The antibody Fv covers a patch of β-strands and adjoining loops on a DUF5666 domain-containing protein from an Acidobacteriota bacterium. All structures and binding outcomes here are computed rather than measured.

Target: MTRTLTAALVAVLTAGAAYAHHSYGAYYENQTITIEGTLETIRFANPHVIMTLRTDAQQLYTLEWQNLVQLRHGNVGPTTLKAGDRIVVIGSPPRDPSSHMITLLREISRPSDGWRWRRTTRQ

Starting antibody: VH: DVQLVESGGGLVQPGGSRKLSCSASGFTISSYNMHWVRQAPEKGLEWVAYIFYIGTIKYYADTVKGRFTISRDDPKNTLFLQMTSLRSEDTAMYYCVRQETQQTGIVDIFWGQGTTLTVSS VL: DIVMTQATSSVPVTPGESVSISCRSSKSLLRSDGYTSLYWFLQRPGQSPQLLIYRASNRASGVPDRFSGSGSGTAFTLTISRLEAEDVGVYYCMQFGNGKWTFGAGTKLELK

Computed backbone of the complex, before any changes:
């Protein structure tokens, strides 16, 4: 019976972490991971551009990018990336690794032609 | 000052192996994409291999794939080209080359002095 | 694979003249972000190559303004206005795409 209160506390913290998708609480925001894969989908729309990336291990990741104003300021438009592009992404991992969601993207690169996007630190 | 110094060339017999080194100074090698480019005597430039700054991603020319391995030692700030199954057509000056990339693409390319490999019996 | 063609292998030159060097690619070098992945290098006798032009038309740091690049798609030109004796050497165009660099065969400028 010593773990019942601990289990309830963990469940509450996990639920709070799930609601933090809008506030980064569901992510290790001071950490980064690097993922390489093939871009499958891109939805170029507000409030965030959302992409899916498939790794060689056949794992699908969901990538949360910036909003349209931020991306246009960085010279990213709806045709800059397309399905089939092989890219390398650096971003913050989720606290629940089974969600396979990555946010706070720092960098996206396309090694095949040298295209690169980096997050600006002053905005 | 930025400097790239290649070494490890010389005479090797066909079928042999050789490891070229490139010592970098004035910059951190793991912040850049690095290349090997070669030039046979009295010939043009031929790209050989490239290591992306995230050092697990590598590309090779078809003529060397399976025989050559590009790698680097980040603590020693050194790029390598491990060559095996050498052929006479691998005889060339080998250049270590730094690619600087910004958001709009490549903005600079810096070349080393080169090291000569001769594959001859 | 992308083929880079420099049709002219050698051009005799005289200091003070303007010279143009052509390069063609077998496919468009335009990236999806609107930039062109074409580069020009000079290799002077006995020296390593040196970057002259990046992304078709931008001069590299320290390159004199007598060097200019132009063209788009599959056809590109390097122009040297008021050529100087030190500009002799071999000029290479290069593309970056499909995970590789591809050089043209080179065009040699030599004094008459």

Numbering is sequential along each chain. Antibody residues are marked VH or VL; unmarked residues are the target's. Initially, CDR-H2 lies over Val88 and Pro111, CDR-H3 reaches Arg116 and Trp117, and the VL loops gather around Asp113.

## Design 1

Do glycine in place of VH Ser31, leucine in place of VH Gln102 and serine in place of VH Thr104 weaken or strengthen binding?

Prediction: They strengthen it and are carried forward.

VH Ser31 has no stable contact, whereas the glycine's backbone hydrogen-bonds to Arg116, perhaps helped by its flexibility. The other two positions contribute little direct contact, and VH Tyr53 gains a hydrogen bond to Ser109. No single mutation can be credited.

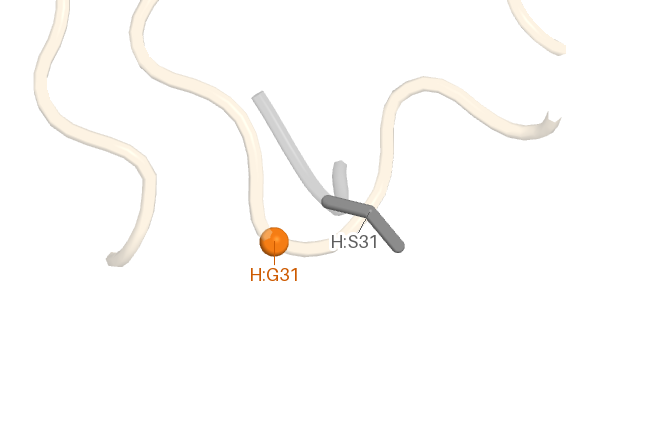
Glycine (orange) in place of VH Ser31 (gray), with no target residue (otherwise blue) near enough to draw. Here and below, any dashes link polar atoms that lie close in one sampled model; some don't hold up in repeat predictions, and the text doesn't count them.

## Design 2

Do asparagine in place of VL Arg31 and tyrosine in place of VL Phe96 hurt binding?

Prediction: Yes, severely.

The arginine forms a salt bridge with Asp85, and the phenylalanine rests against Ser112, Asp113 and Gly114. The variant cannot be placed reliably on the target, so the cause is unresolved.

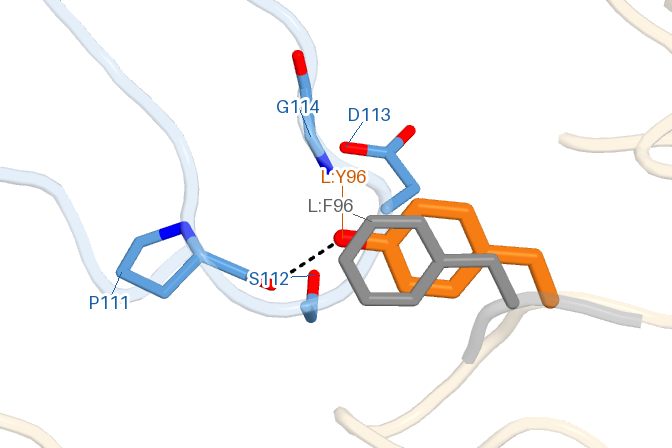
Tyrosine in place of VL Phe96, beside Pro111 through Gly114.

## Design 3

How does affinity change with valine in place of VH Ile54 and serine in place of VL Gly99?

Prediction: Affinity rises, and both mutations are kept.

The isoleucine lies against Thr34, while the smaller valine meets Val88 and Ile90, plausibly a better hydrophobic match. VL Ser99 retains the glycine's backbone hydrogen bond with Ser112. Either mutation could contribute.

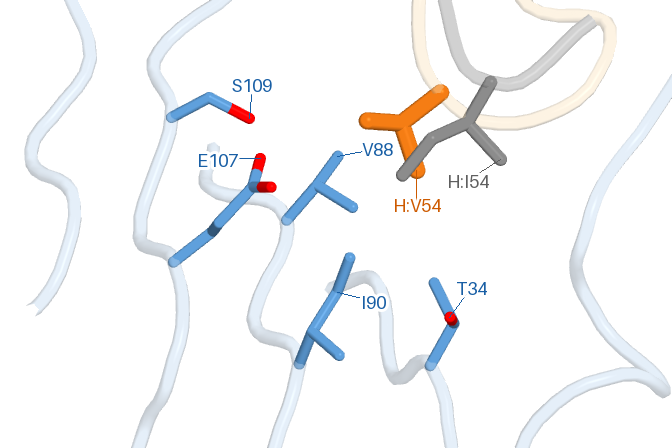
Valine in place of VH Ile54, near Thr34, Val88 and Ile90.

## Design 4

Is valine in place of VH Thr101 expected to strengthen or weaken binding?

Prediction: It weakens binding and is dropped.

Valine still contacts Gly114 and Trp115, but the backbone hydrogen bond with Arg116 disappears. Since the side chains are similar in shape, threonine's hydroxyl may help hold the loop in position to pair with the target strand.

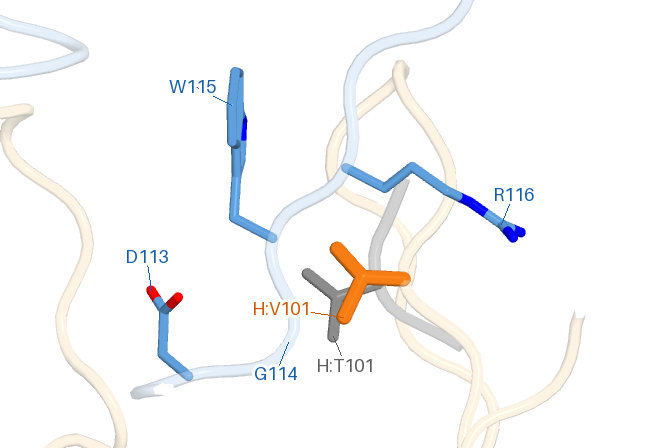
Valine in place of VH Thr101, beside Gly114, Trp115 and Arg116.

## Design 5

Do phenylalanine in place of VH Tyr59, valine in place of VH Leu102 and leucine in place of VL Gly97 weaken or strengthen binding?

Prediction: They weaken it.

Their own contacts explain little: the ring still meets Pro111, and the other two positions still only graze the target. Elsewhere, VH Glu100 loses its salt bridge with Arg116, a possible cause.

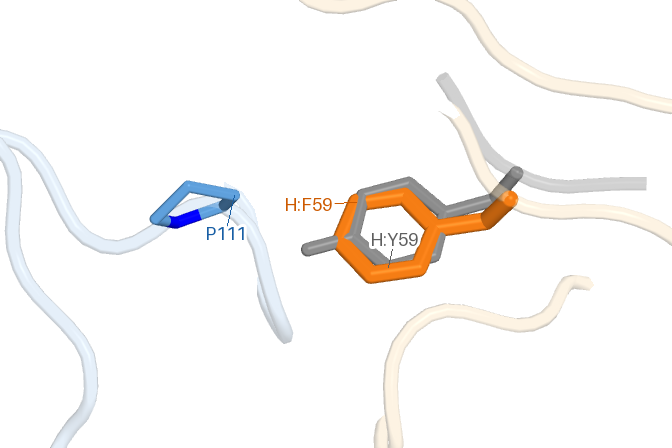
Phenylalanine in place of VH Tyr59, beside Pro111.

## Design 6

Does aspartate in place of VL Arg31 hurt binding?

Prediction: Yes, greatly.

In the best design so far, this arginine hydrogen-bonds to Ser112 and forms a salt bridge with Asp113. Aspartate loses both and puts a negative charge near Asp113, probably turning attraction into repulsion.

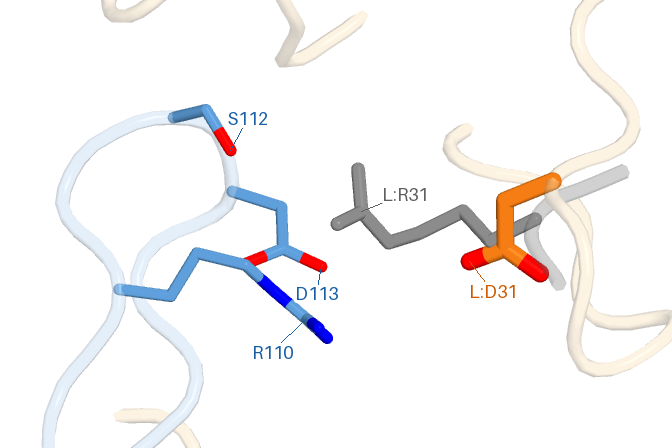
Aspartate in place of VL Arg31, near Arg110, Ser112 and Asp113.

## Design 7

What happens to affinity with serine in place of VH Thr56?

Prediction: It holds about steady, and threonine stays.

Neither residue makes a lasting target contact, so removing a methyl group presumably matters little.

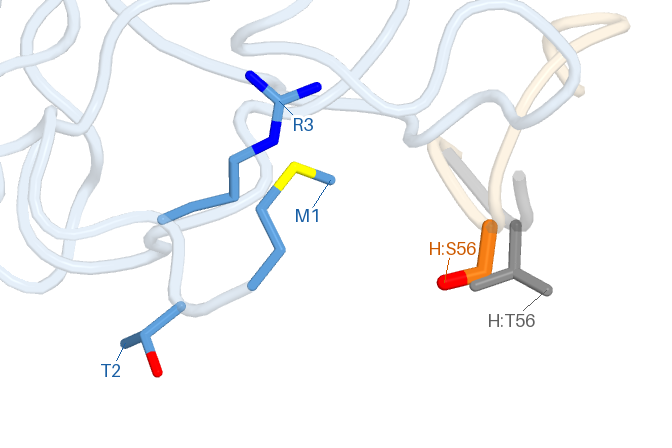
Serine in place of VH Thr56, with Met1, Thr2 and Arg3.

## Design 8

Are alanine in place of VH Phe52, histidine in place of VH Glu100 and valine in place of VL Arg55 expected to strengthen or weaken binding?

Prediction: They weaken it sharply.

The phenylalanine covers Val88 and Ser109 through Pro111, the glutamate pairs with Arg116, and VL Arg55 has no stable contact. Losing the ring and the charge could both be costly, but the variant yields no dependable complex to inspect.

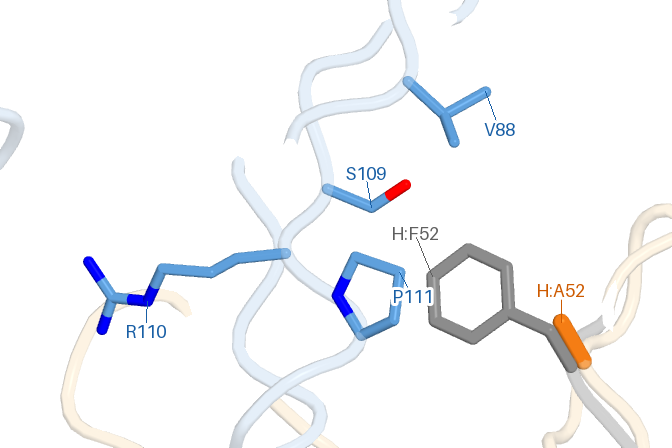
Alanine in place of VH Phe52, overlaid on the earlier pose beside Val88 and Ser109 through Pro111.

## Design 9

Do tyrosine in place of VH Phe52, glutamate in place of VH Thr101 and isoleucine in place of VH Leu102 weaken or strengthen binding?

Prediction: They weaken it greatly.

The tyrosine adds a hydrogen bond to Ser109, and the isoleucine, like the leucine, only brushes the target. VH Glu101 gains a salt bridge with Arg116 but loses the backbone bond to it, while VH Glu100 loses its own bridge and the antibody shifts. The new polar contacts apparently cannot offset the disturbed fit.

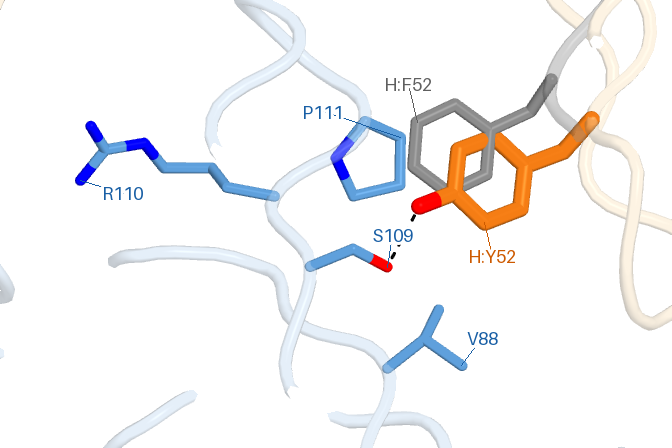
Tyrosine in place of VH Phe52, near Val88, Ser109 and Pro111.

## Design 10

Do proline in place of VL Phe96 and arginine in place of VL Ser99 hurt binding?

Prediction: Yes, badly.

Beforehand, both positions hold the loop around Ser112, through ring packing and a backbone hydrogen bond. Proline might distort CDR-L3 and arginine might crowd it, but no trustworthy placement emerges to show either.

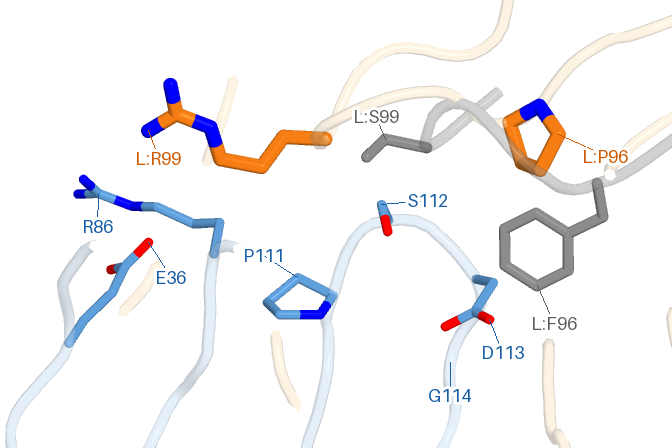
Proline in place of VL Phe96 and arginine in place of VL Ser99, near Glu36, Arg86 and Pro111 through Gly114.

## Design 11

How does affinity respond to serine in place of VH Gln103?

Prediction: It rises, making this the best design so far.

Serine keeps the hydrogen bonds to the Gly74 and Arg116 backbones and the packing against Trp115 and Trp117, giving up a bond to Arg118. The shorter side chain may do this with less loss of freedom. Meanwhile, VL Arg31 switches its salt bridge from Asp113 to Asp85.

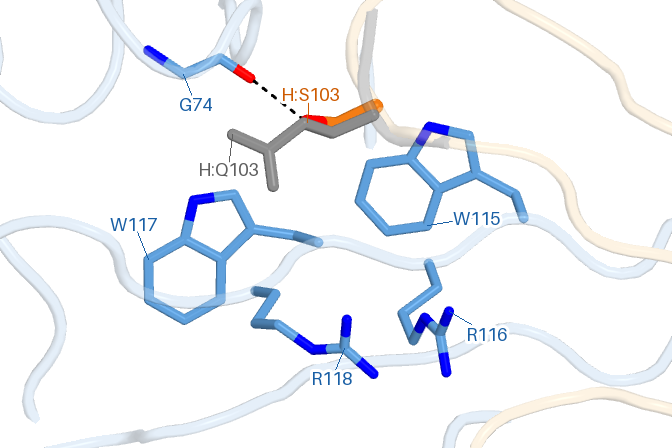
Serine in place of VH Gln103, beside Gly74 and Trp115 through Arg118.

## Design 12

Are isoleucine in place of VH Asn33, tyrosine in place of VH Phe52 and arginine in place of VL Ser99 expected to strengthen or weaken binding?

Prediction: They weaken it severely.

The asparagine only skims Gly114, while the phenylalanine covers Pro111 and the serine bonds to Ser112. The variant's contacts are too uncertain to read. Both the tyrosine and the arginine also appear in earlier large losses, though never alone.

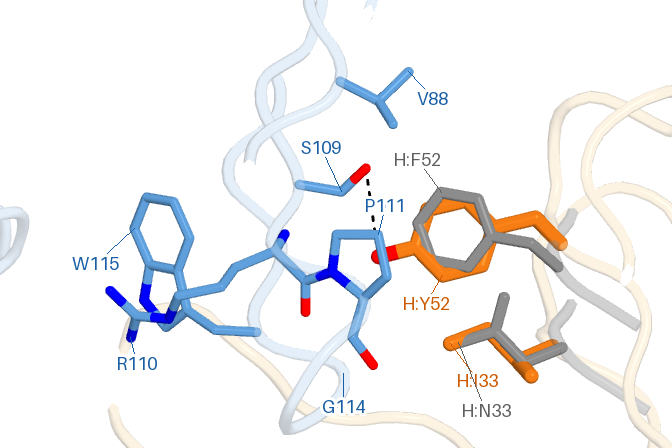
Tyrosine in place of VH Phe52 and isoleucine in place of VH Asn33, near Val88, Pro111 and Gly114.

## Design 13

Do glutamine in place of VL Arg31 and isoleucine in place of VL Gly97 weaken or strengthen binding?

Prediction: Neither; binding is about steady, and they are not kept.

Glutamine trades the arginine's contacts around Asp85 for a hydrogen bond and packing with Asp113. The isoleucine, like the glycine, hardly reaches the target. A positive charge thus seems dispensable here, though new CDR-H3 hydrogen bonds to Gly114 and Asn75 may compensate.

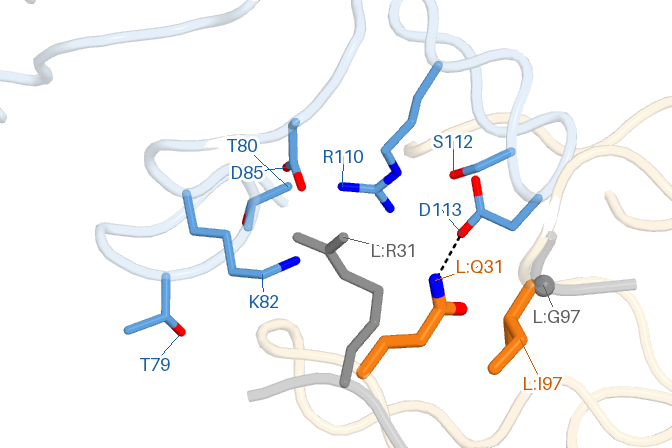
Glutamine in place of VL Arg31 and isoleucine in place of VL Gly97, near Asp85, Arg110 and Asp113.

## Design 14

Do isoleucine in place of VH Thr101 and glutamine in place of VH Ser103 hurt binding?

Prediction: Yes, greatly.

Both backbone hydrogen bonds with Arg116 vanish, as does that from VH Gly31. The isoleucine rests on Gly114, and the glutamine just grazes Thr120. Glutamine supports this strand pairing in earlier designs, which casts suspicion on the isoleucine or the combination.

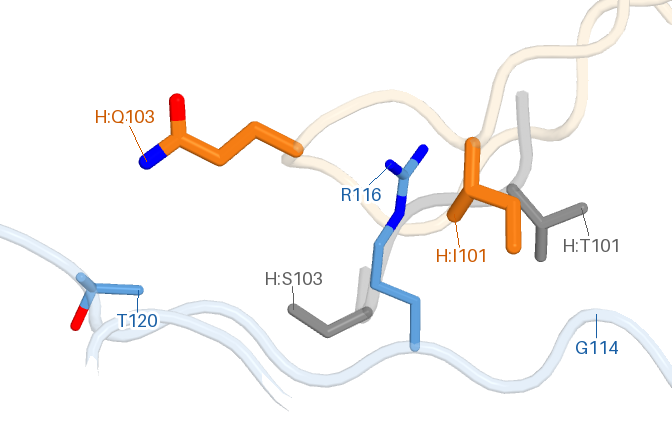
Isoleucine in place of VH Thr101 and glutamine in place of VH Ser103, near Gly114, Arg116 and Thr120, with the old binder overlaid on the new pose.

## What the predictions favor

Design 11 is the best overall, predicted to bind far better than the starting antibody, with a confidently modelled interface. It carries VH Gly31, VH Val54, VH Leu102, VH Ser103, VH Ser104 and VL Ser99.

Final antibody: VH: DVQLVESGGGLVQPGGSRKLSCSASGFTISGYNMHWVRQAPEKGLEWVAYIFYVGTIKYYADTVKGRFTISRDDPKNTLFLQMTSLRSEDTAMYYCVRQETLSSGIVDIFWGQGTTLTVSS VL: DIVMTQATSSVPVTPGESVSISCRSSKSLLRSDGYTSLYWFLQRPGQSPQLLIYRASNRASGVPDRFSGSGSGTAFTLTISRLEAEDVGVYYCMQFGNSKWTFGAGTKLELK

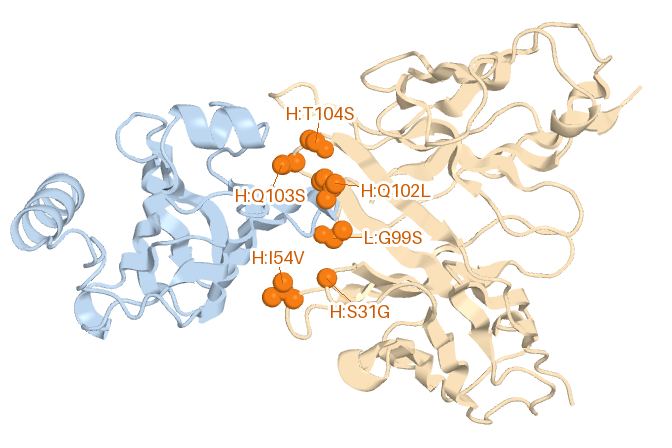
The final complex, with the target pale blue, the antibody pale orange and the mutated side chains as orange spheres.

The predictions favor a CDR-H3 that pairs backbone to backbone with Arg116, using small hydroxyl-bearing residues at VH 101 and VH 103, plus glutamate at VH 100 for a salt bridge. They favor keeping the CDR-H2 aromatics, including VH Phe52, over Val88, Ser109 and Pro111. The Ser112 loop suits the ring of VL Phe96 and a small residue at VL 99, while VL 31 suits arginine and appears to tolerate glutamine.

The clearest things to avoid are a negative charge at VL 31 and a hydrophobic substitute for VH Thr101. Replacing VH Phe52 or VL Phe96, or putting arginine at VL 99, also looks unfavorable, though that evidence comes only from combined mutations.